# Designing a minibinder for a YbaB/EbfC family protein

Our target is a YbaB/EbfC family DNA-binding protein from Mycobacteroides.

Target sequence: MKGLPKQQLDGLSALLNVAYEYAEKVDNYSASSLEDEPIQVSINGKGKITNCEMRQGLQRELTATELSEAFTDAIDGMSRRAEVECIEMLDEMRKQSQAIASKFEHSAEYGSALASLGGFKTAGG

Starting minibinder: MRRNFEEKFEEGYDKLEEELDENDVVNLSDIVSTFSSLTDDYESSDDDDFSPSDLVDWFISLVESLL

Every structure and effect we discuss is a computational prediction, evaluated where the two proteins meet, and none has been measured.

## S53L

We begin with S53L, and predicted affinity is essentially unchanged. Ser53, on the binder's third helix, only grazes the target's Val26, while leucine rests against both that residue and the target's Ala23. The added hydrophobic contact brings no clear benefit, so we keep the starting sequence as our working design.

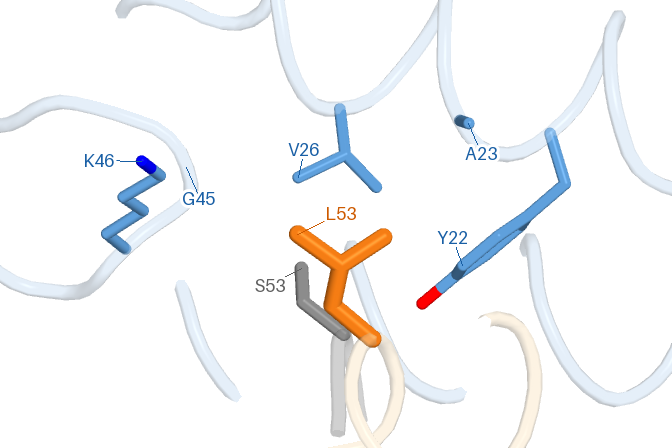
S53L beside target Tyr22, Ala23, Val26, Gly45 and Lys46, with the old side chain gray, the new one orange and target residues blue. These views use one predicted model apiece and draw its polar contacts as dashes; the description keeps to bonds found in a majority of the models.

## I60K

With I60K, the modelled interaction gets much stronger. Ile60, also on helix 3, lies against the target's Leu16, Ala19 and Tyr20, and lysine keeps the last two. Elsewhere, binder Ser53 gains a hydrogen bond to target Lys46, and binder Val63 reaches target Leu15.

Why might lysine suit this spot? Its long carbon chain can plausibly cover a nonpolar surface while its charged tip stays in water. This variant becomes the working design.

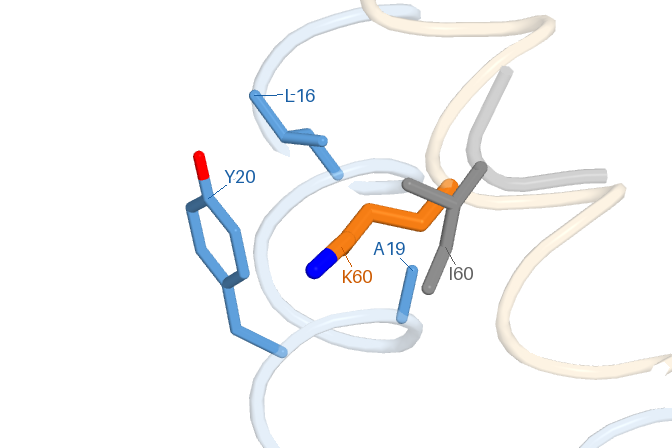
I60K with target Leu16, Ala19 and Tyr20.

## S29M

S29M is predicted to destabilize the complex. Ser29, on binder helix 2, hydrogen-bonds to the target's Glu105. Methionine has no hydroxyl to offer and leans on target Ala101 instead. Although binder Val25 picks up target Pro5, binder Leu28 loses target Phe104, and the bond from binder Ser53 to target Lys46 disappears. The polar link seems worth more than its greasy replacement, so serine stays.

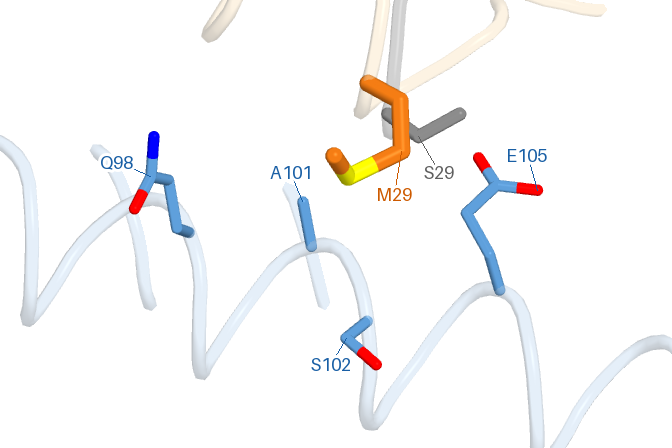
S29M with target Gln98, Ala101, Ser102 and Glu105.

## V25T, V26L and V56Y

When we combine V25T, V26L and V56Y, predicted affinity decreases sharply, and the binder can no longer be placed reliably. In the working design, the binder's loop residues Val25 and Val26 both meet target Gln8, the latter through a backbone hydrogen bond. Binder Val56 nestles against target Tyr22, Ala23 and Met93. Tyrosine may be too large there, but we cannot separate its effect from the loop changes. We keep none of them.

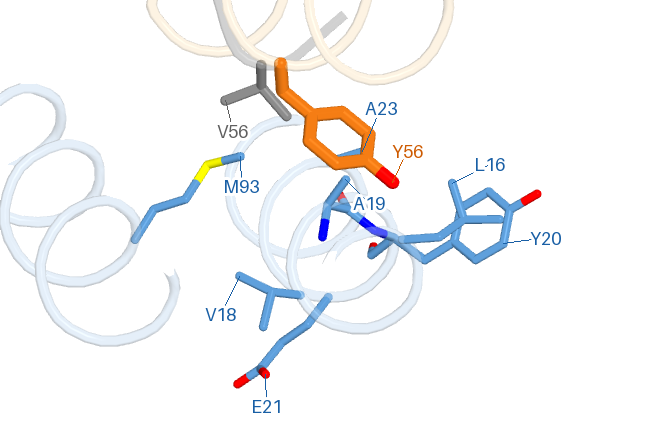
V56Y, laid onto the earlier design's pose, with target Leu16, Val18, Ala19, Tyr20, Glu21, Ala23 and Met93.

## N23E, T39A and V63I

The modelled interaction gets weaker with N23E, T39A and V63I. Position 23, on binder helix 1, has no lasting target contact before or after. Isoleucine at 63 meets the same target leucines as valine: Leu12, Leu15 and Leu16. On helix 2, alanine at 39 keeps target Arg94 but gives up target Leu90. Binder Ser36 also loses Arg94, while binder Val26 gains target Leu4. These small shifts single out no culprit, and the working design stands.

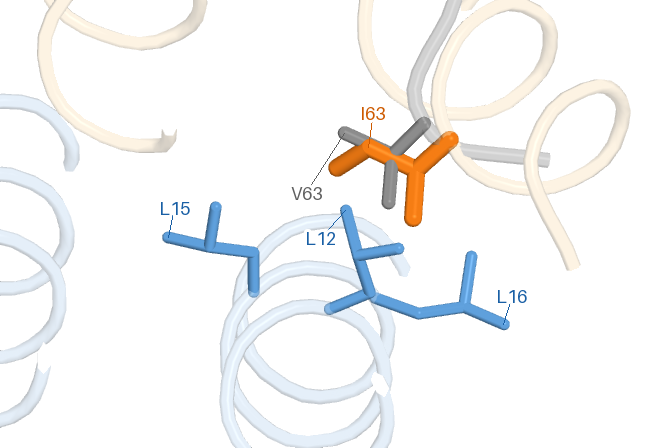
V63I with target Leu12, Leu15 and Leu16.

## I31F, V32I and V56G

Together, I31F, V32I and V56G are predicted to destabilize the complex severely, leaving no trustworthy arrangement of the partners. Binder Ile31 and Val32 had both touched target Leu15, with Val32 also reaching target Ser97 and Gln98. Enlarging them could crowd helix 2, while glycine at 56 removes a hydrophobic side chain and may loosen helix 3. Either could contribute, and we set the variant aside.

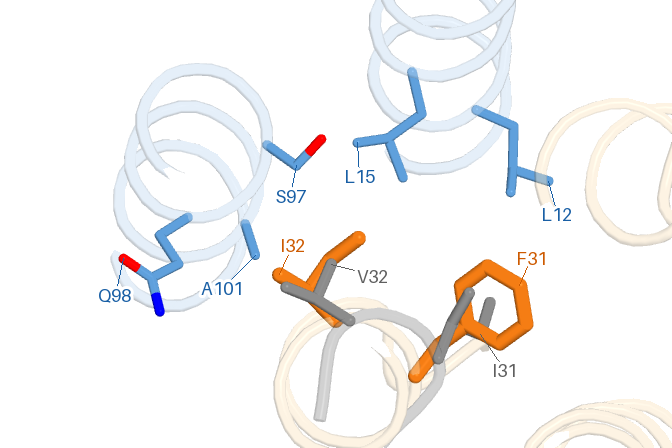
V32I and I31F with target Leu12, Leu15, Ser97, Gln98 and Ala101.

## K60A

Returning to position 60 with K60A, we see a large decrease in predicted affinity. Where lysine lay along target Ala19 and Tyr20, alanine only brushes them and target Leu16. So lysine's advantage probably involves more than removing isoleucine's branched bulk: the position seems to need reach as well. Lys60 stays.

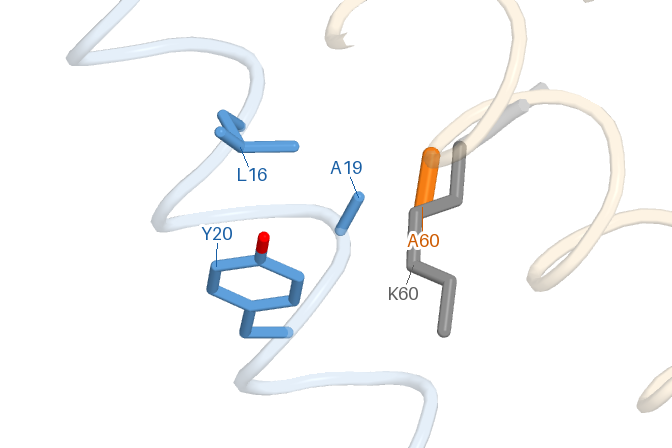
K60A with target Leu16, Ala19 and Tyr20.

## F59A

Next door, F59A makes the modelled interaction far weaker, and the binder's placement becomes uncertain. The Phe59 ring spans target Leu15 and Ala19 on one helix and target Met93 on another. A methyl group would likely leave a hole between them and might also weaken the binder's own core. We retain the phenylalanine.

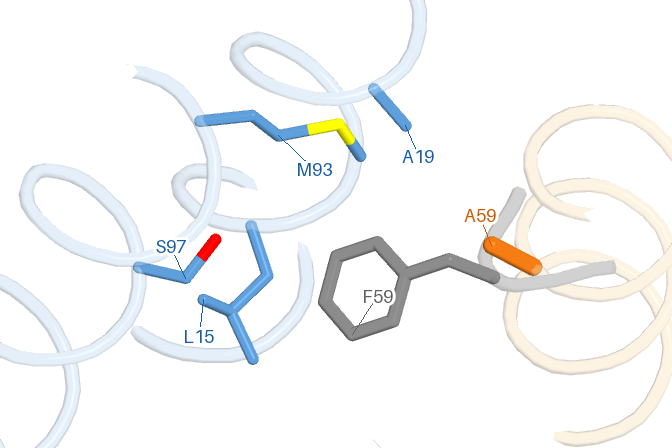
F59A, laid onto the earlier design's pose, with target Leu15, Ala19, Met93 and Ser97.

## F35L, T39A and F50L

The combination of F35L, T39A and F50L is predicted to stabilize the complex substantially. On helix 2, leucine at 35 keeps target Met93 and Arg94, and alanine at 39 keeps Arg94, but both let go of target Leu90. Binder loop position 50 has no persistent target contact in either form.

The gains lie elsewhere. Binder Leu28 reaches target Leu15, the backbone of binder Ser29 bonds to target Glu105, and binder Pro52 meets target Glu83. Meanwhile, binder Ser36 and Ser53 lose links to target Arg94 and Lys46, respectively.

Smaller side chains may let the helices settle more snugly. Notice, though, that T39A also appeared in a variant that fared worse, and none of these substitutions is tested alone. All three enter the working design.

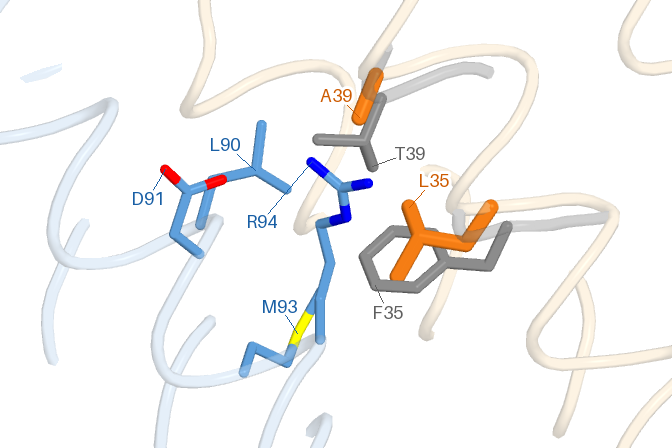
F35L and T39A with target Leu90, Asp91, Met93 and Arg94.

## N27K, P52L and D54K

Predicted affinity decreases steeply with N27K, P52L and D54K, and the binder shifts position. Pro52, at the start of helix 3, had fitted against target Glu83, Cys86, Ile87 and Leu90; leucine instead meets target Tyr22, Ala23 and Val26. Reversing the charge at 54 removes a salt bridge to target Lys46. Lysine at 27 trades a faint contact with target Glu105 for target Leu114.

The binder's loop finds new partners, but binder Leu35 and Ala39 leave target Arg94. The lost proline fit and salt bridge are both plausible causes, and we carry nothing forward.

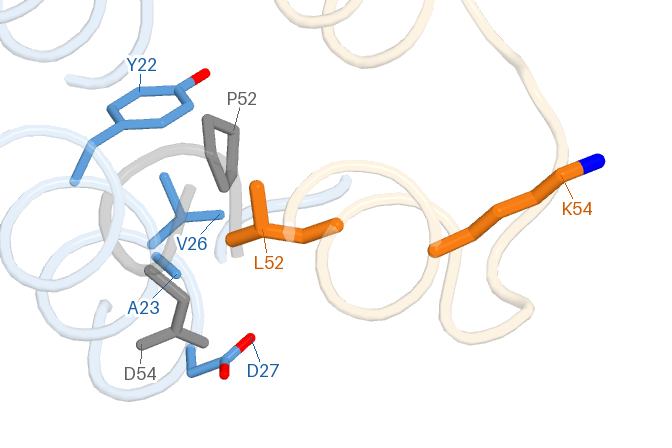
P52L and D54K, with the old binder laid onto the new pose, beside target Tyr22, Ala23, Val26 and Asp27.

## S36M, P52K and V56K

S36M, P52K and V56K greatly weaken the modelled interaction, and no dependable binding arrangement emerges. Binder Ser36 had only skimmed target Arg94. Binder Pro52 and Val56, however, occupy largely nonpolar sites, with Val56 now surrounded by target Tyr22, Ala23, Val26, Leu90 and Met93. Burying lysine charges there would probably be costly, although the methionine's role is unknown. The working design is unchanged.

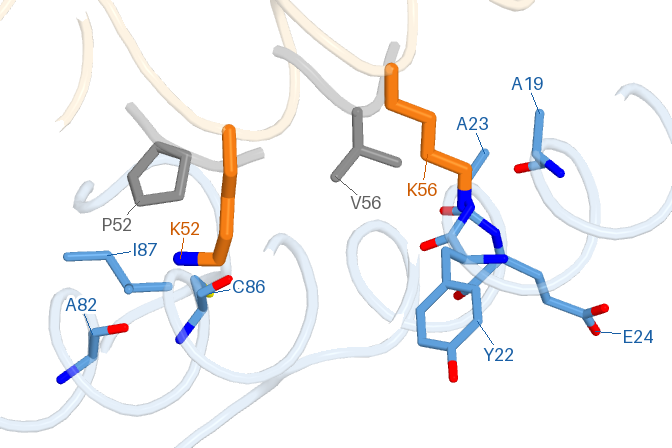
V56K and P52K, laid onto the earlier design's pose, with target Ala19, Tyr22, Ala23, Glu24, Ala82, Cys86 and Ile87.

## L35Q

On its own, L35Q is predicted to destabilize the complex markedly, leaving the binder's location in doubt. Leucine sits against target Met93 and Arg94. Glutamine is similar in size, but its amide needs hydrogen-bond partners. Since both phenylalanine and leucine support a modelled complex, we can infer that this position favors a hydrophobic side chain. Leu35 stays.

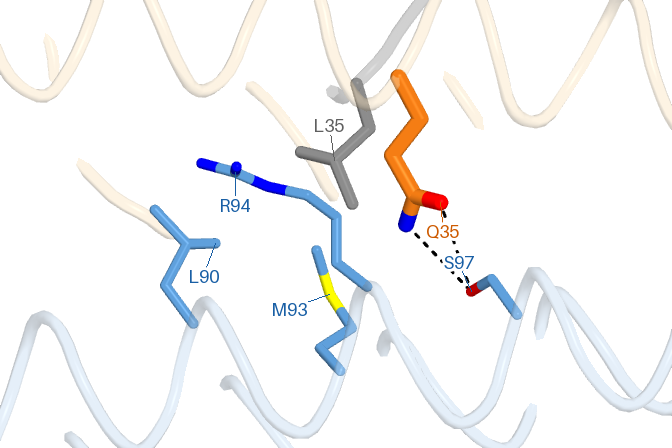
L35Q with target Leu90, Met93, Arg94 and Ser97.

## I31V

Now I31V removes a single carbon, and predicted affinity decreases. Isoleucine presses against target Leu15, which valine can hardly reach. Binder Val32 gains contact with that leucine, but binder Leu28 loses it. Isoleucine's extra length apparently helps fill this patch, so we keep it.

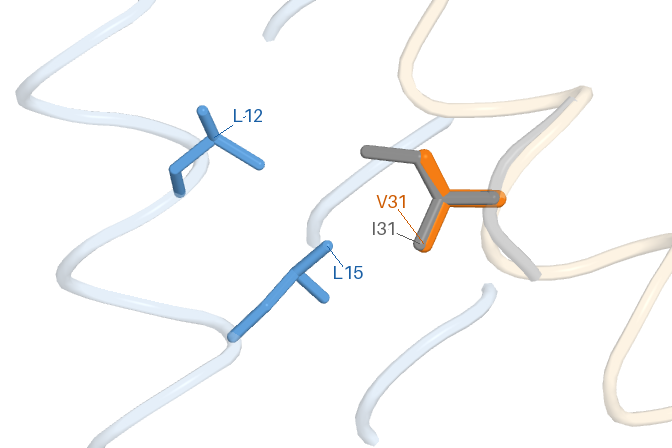
I31V with target Leu12 and Leu15.

## L66K

With L66K, the modelled interaction gets much weaker, and the docking is no longer reliable. Leu66, near the end of helix 3, makes only glancing contact with target Leu4 and Leu12, which hardly explains so large an effect. Perhaps it supports the binder's fold, or a charge is unwelcome near those leucines. We leave Leu66 in place.

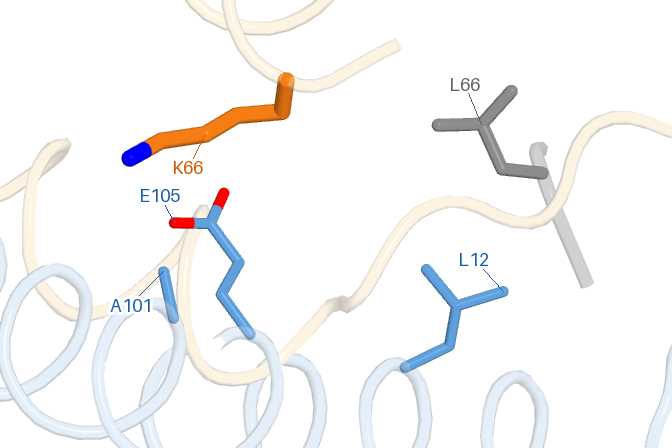
L66K, laid onto the earlier design's pose, with target Leu12, Ala101 and Glu105.

## S29M, S33D and E43K

S29M, S33D and E43K bring a large decrease in predicted affinity, with the binder adopting a different orientation. Methionine again exchanges hydrogen bonding to target Glu105 for contact with target Ala101. Binder position 33 stays out of regular contact. Binder Glu43 had formed a salt bridge with target Arg94, despite lying near the like-charged target Asp91; lysine ends up by target Cys86.

S29M was already unfavorable alone, and losing the salt bridge may add to the cost. We discard this variant.

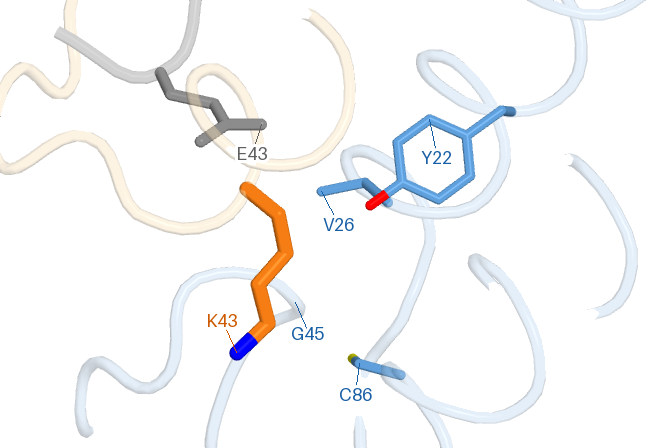
E43K, with the old binder laid onto the new pose, beside target Tyr22, Val26, Gly45 and Cys86.

## Y42Q

Y42Q is predicted to destabilize the complex strongly. Tyr42, on helix 2, both rests against and hydrogen-bonds to target Glu83. Glutamine loses that partner and makes only light contact with target Tyr22 and Leu90. The binder slides, pulling its Leu35 and Ala39 off target Arg94 and its Leu28 off target Leu15, with new contacts forming along helix 3. Tyrosine's rigid ring and hydroxyl seem to hold helix 2 in register, and it stays.

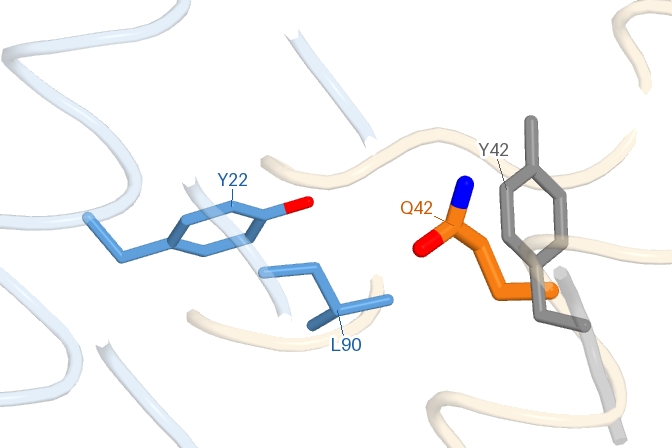
Y42Q, with the old binder laid onto the new pose, beside target Tyr22 and Leu90.

## N27A

N27A leaves the modelled interaction about as strong as before. This binder loop residue exchanges a marginal contact with target Glu105 for one with target Leu114. Binder Leu28 gains target Tyr110 and a backbone bond to Glu105, and binder Ser36 bonds to target Arg94, while binder Leu67 loses target Leu16. With no net advantage, we keep asparagine.

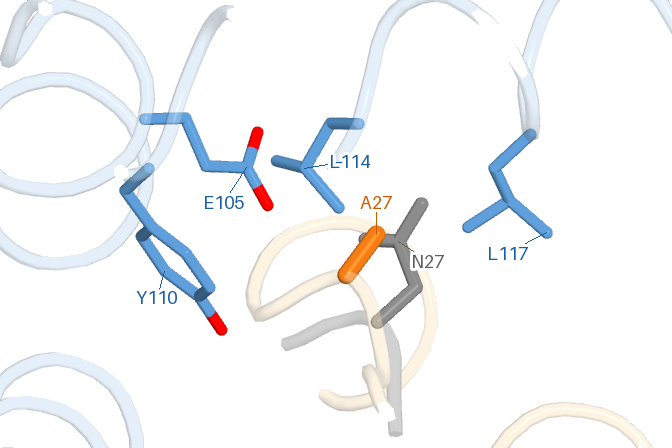
N27A with target Glu105, Tyr110, Leu114 and Leu117.

## The final design

Our best design carries I60K, F35L, T39A and F50L. Its predicted affinity is far higher than that of the starting minibinder, and its interface is modelled with confidence.

Final sequence: MRRNFEEKFEEGYDKLEEELDENDVVNLSDIVSTLSSLADDYESSDDDDLSPSDLVDWFKSLVESLL

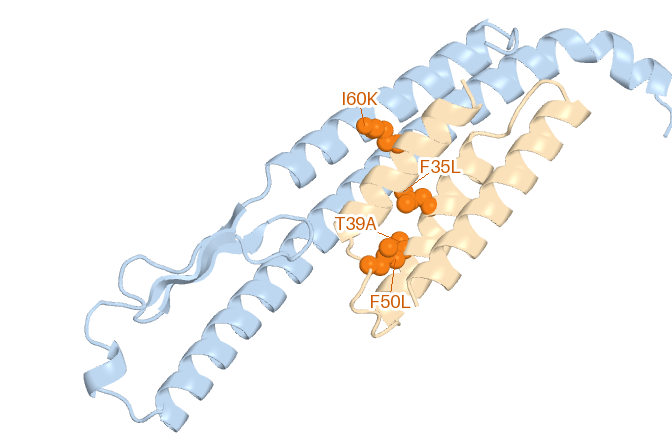
The whole final complex, with the target pale blue, the binder pale orange and side chains that differ from the start shown as orange spheres.

## What this target wants from a binder

The predictions favor a fitted hydrophobic face, built from binder helices 2 and 3, over the target's Leu12, Leu15, Leu16, Ala19, Leu90 and Met93. The clearest preferences are for a large nonpolar side chain at binder position 59, a hydrophobic one at 35, and isoleucine over valine at 31. Binder Leu28 and Val63 extend this face. Pro52 and Val56 also look worth keeping, although they change only alongside other substitutions.

Around that face, the predictions favor specific polar partners: binder Ser29 for target Glu105, binder Tyr42 for target Glu83, and the long side chain of binder Lys60 along target Ala19 and Tyr20. The final model also pairs binder Asp40 and Glu43 with target Arg94, and binder Asp54 and Asp57 with target Lys46, though none of these acids is tested alone.

The predictions argue against shrinking binder positions 31, 59 or 60, putting polar groups at 35 or 66, and giving up the hydrogen bonds at 29 and 42. As positions 27 and 53 show, extra contact alone need not raise predicted affinity.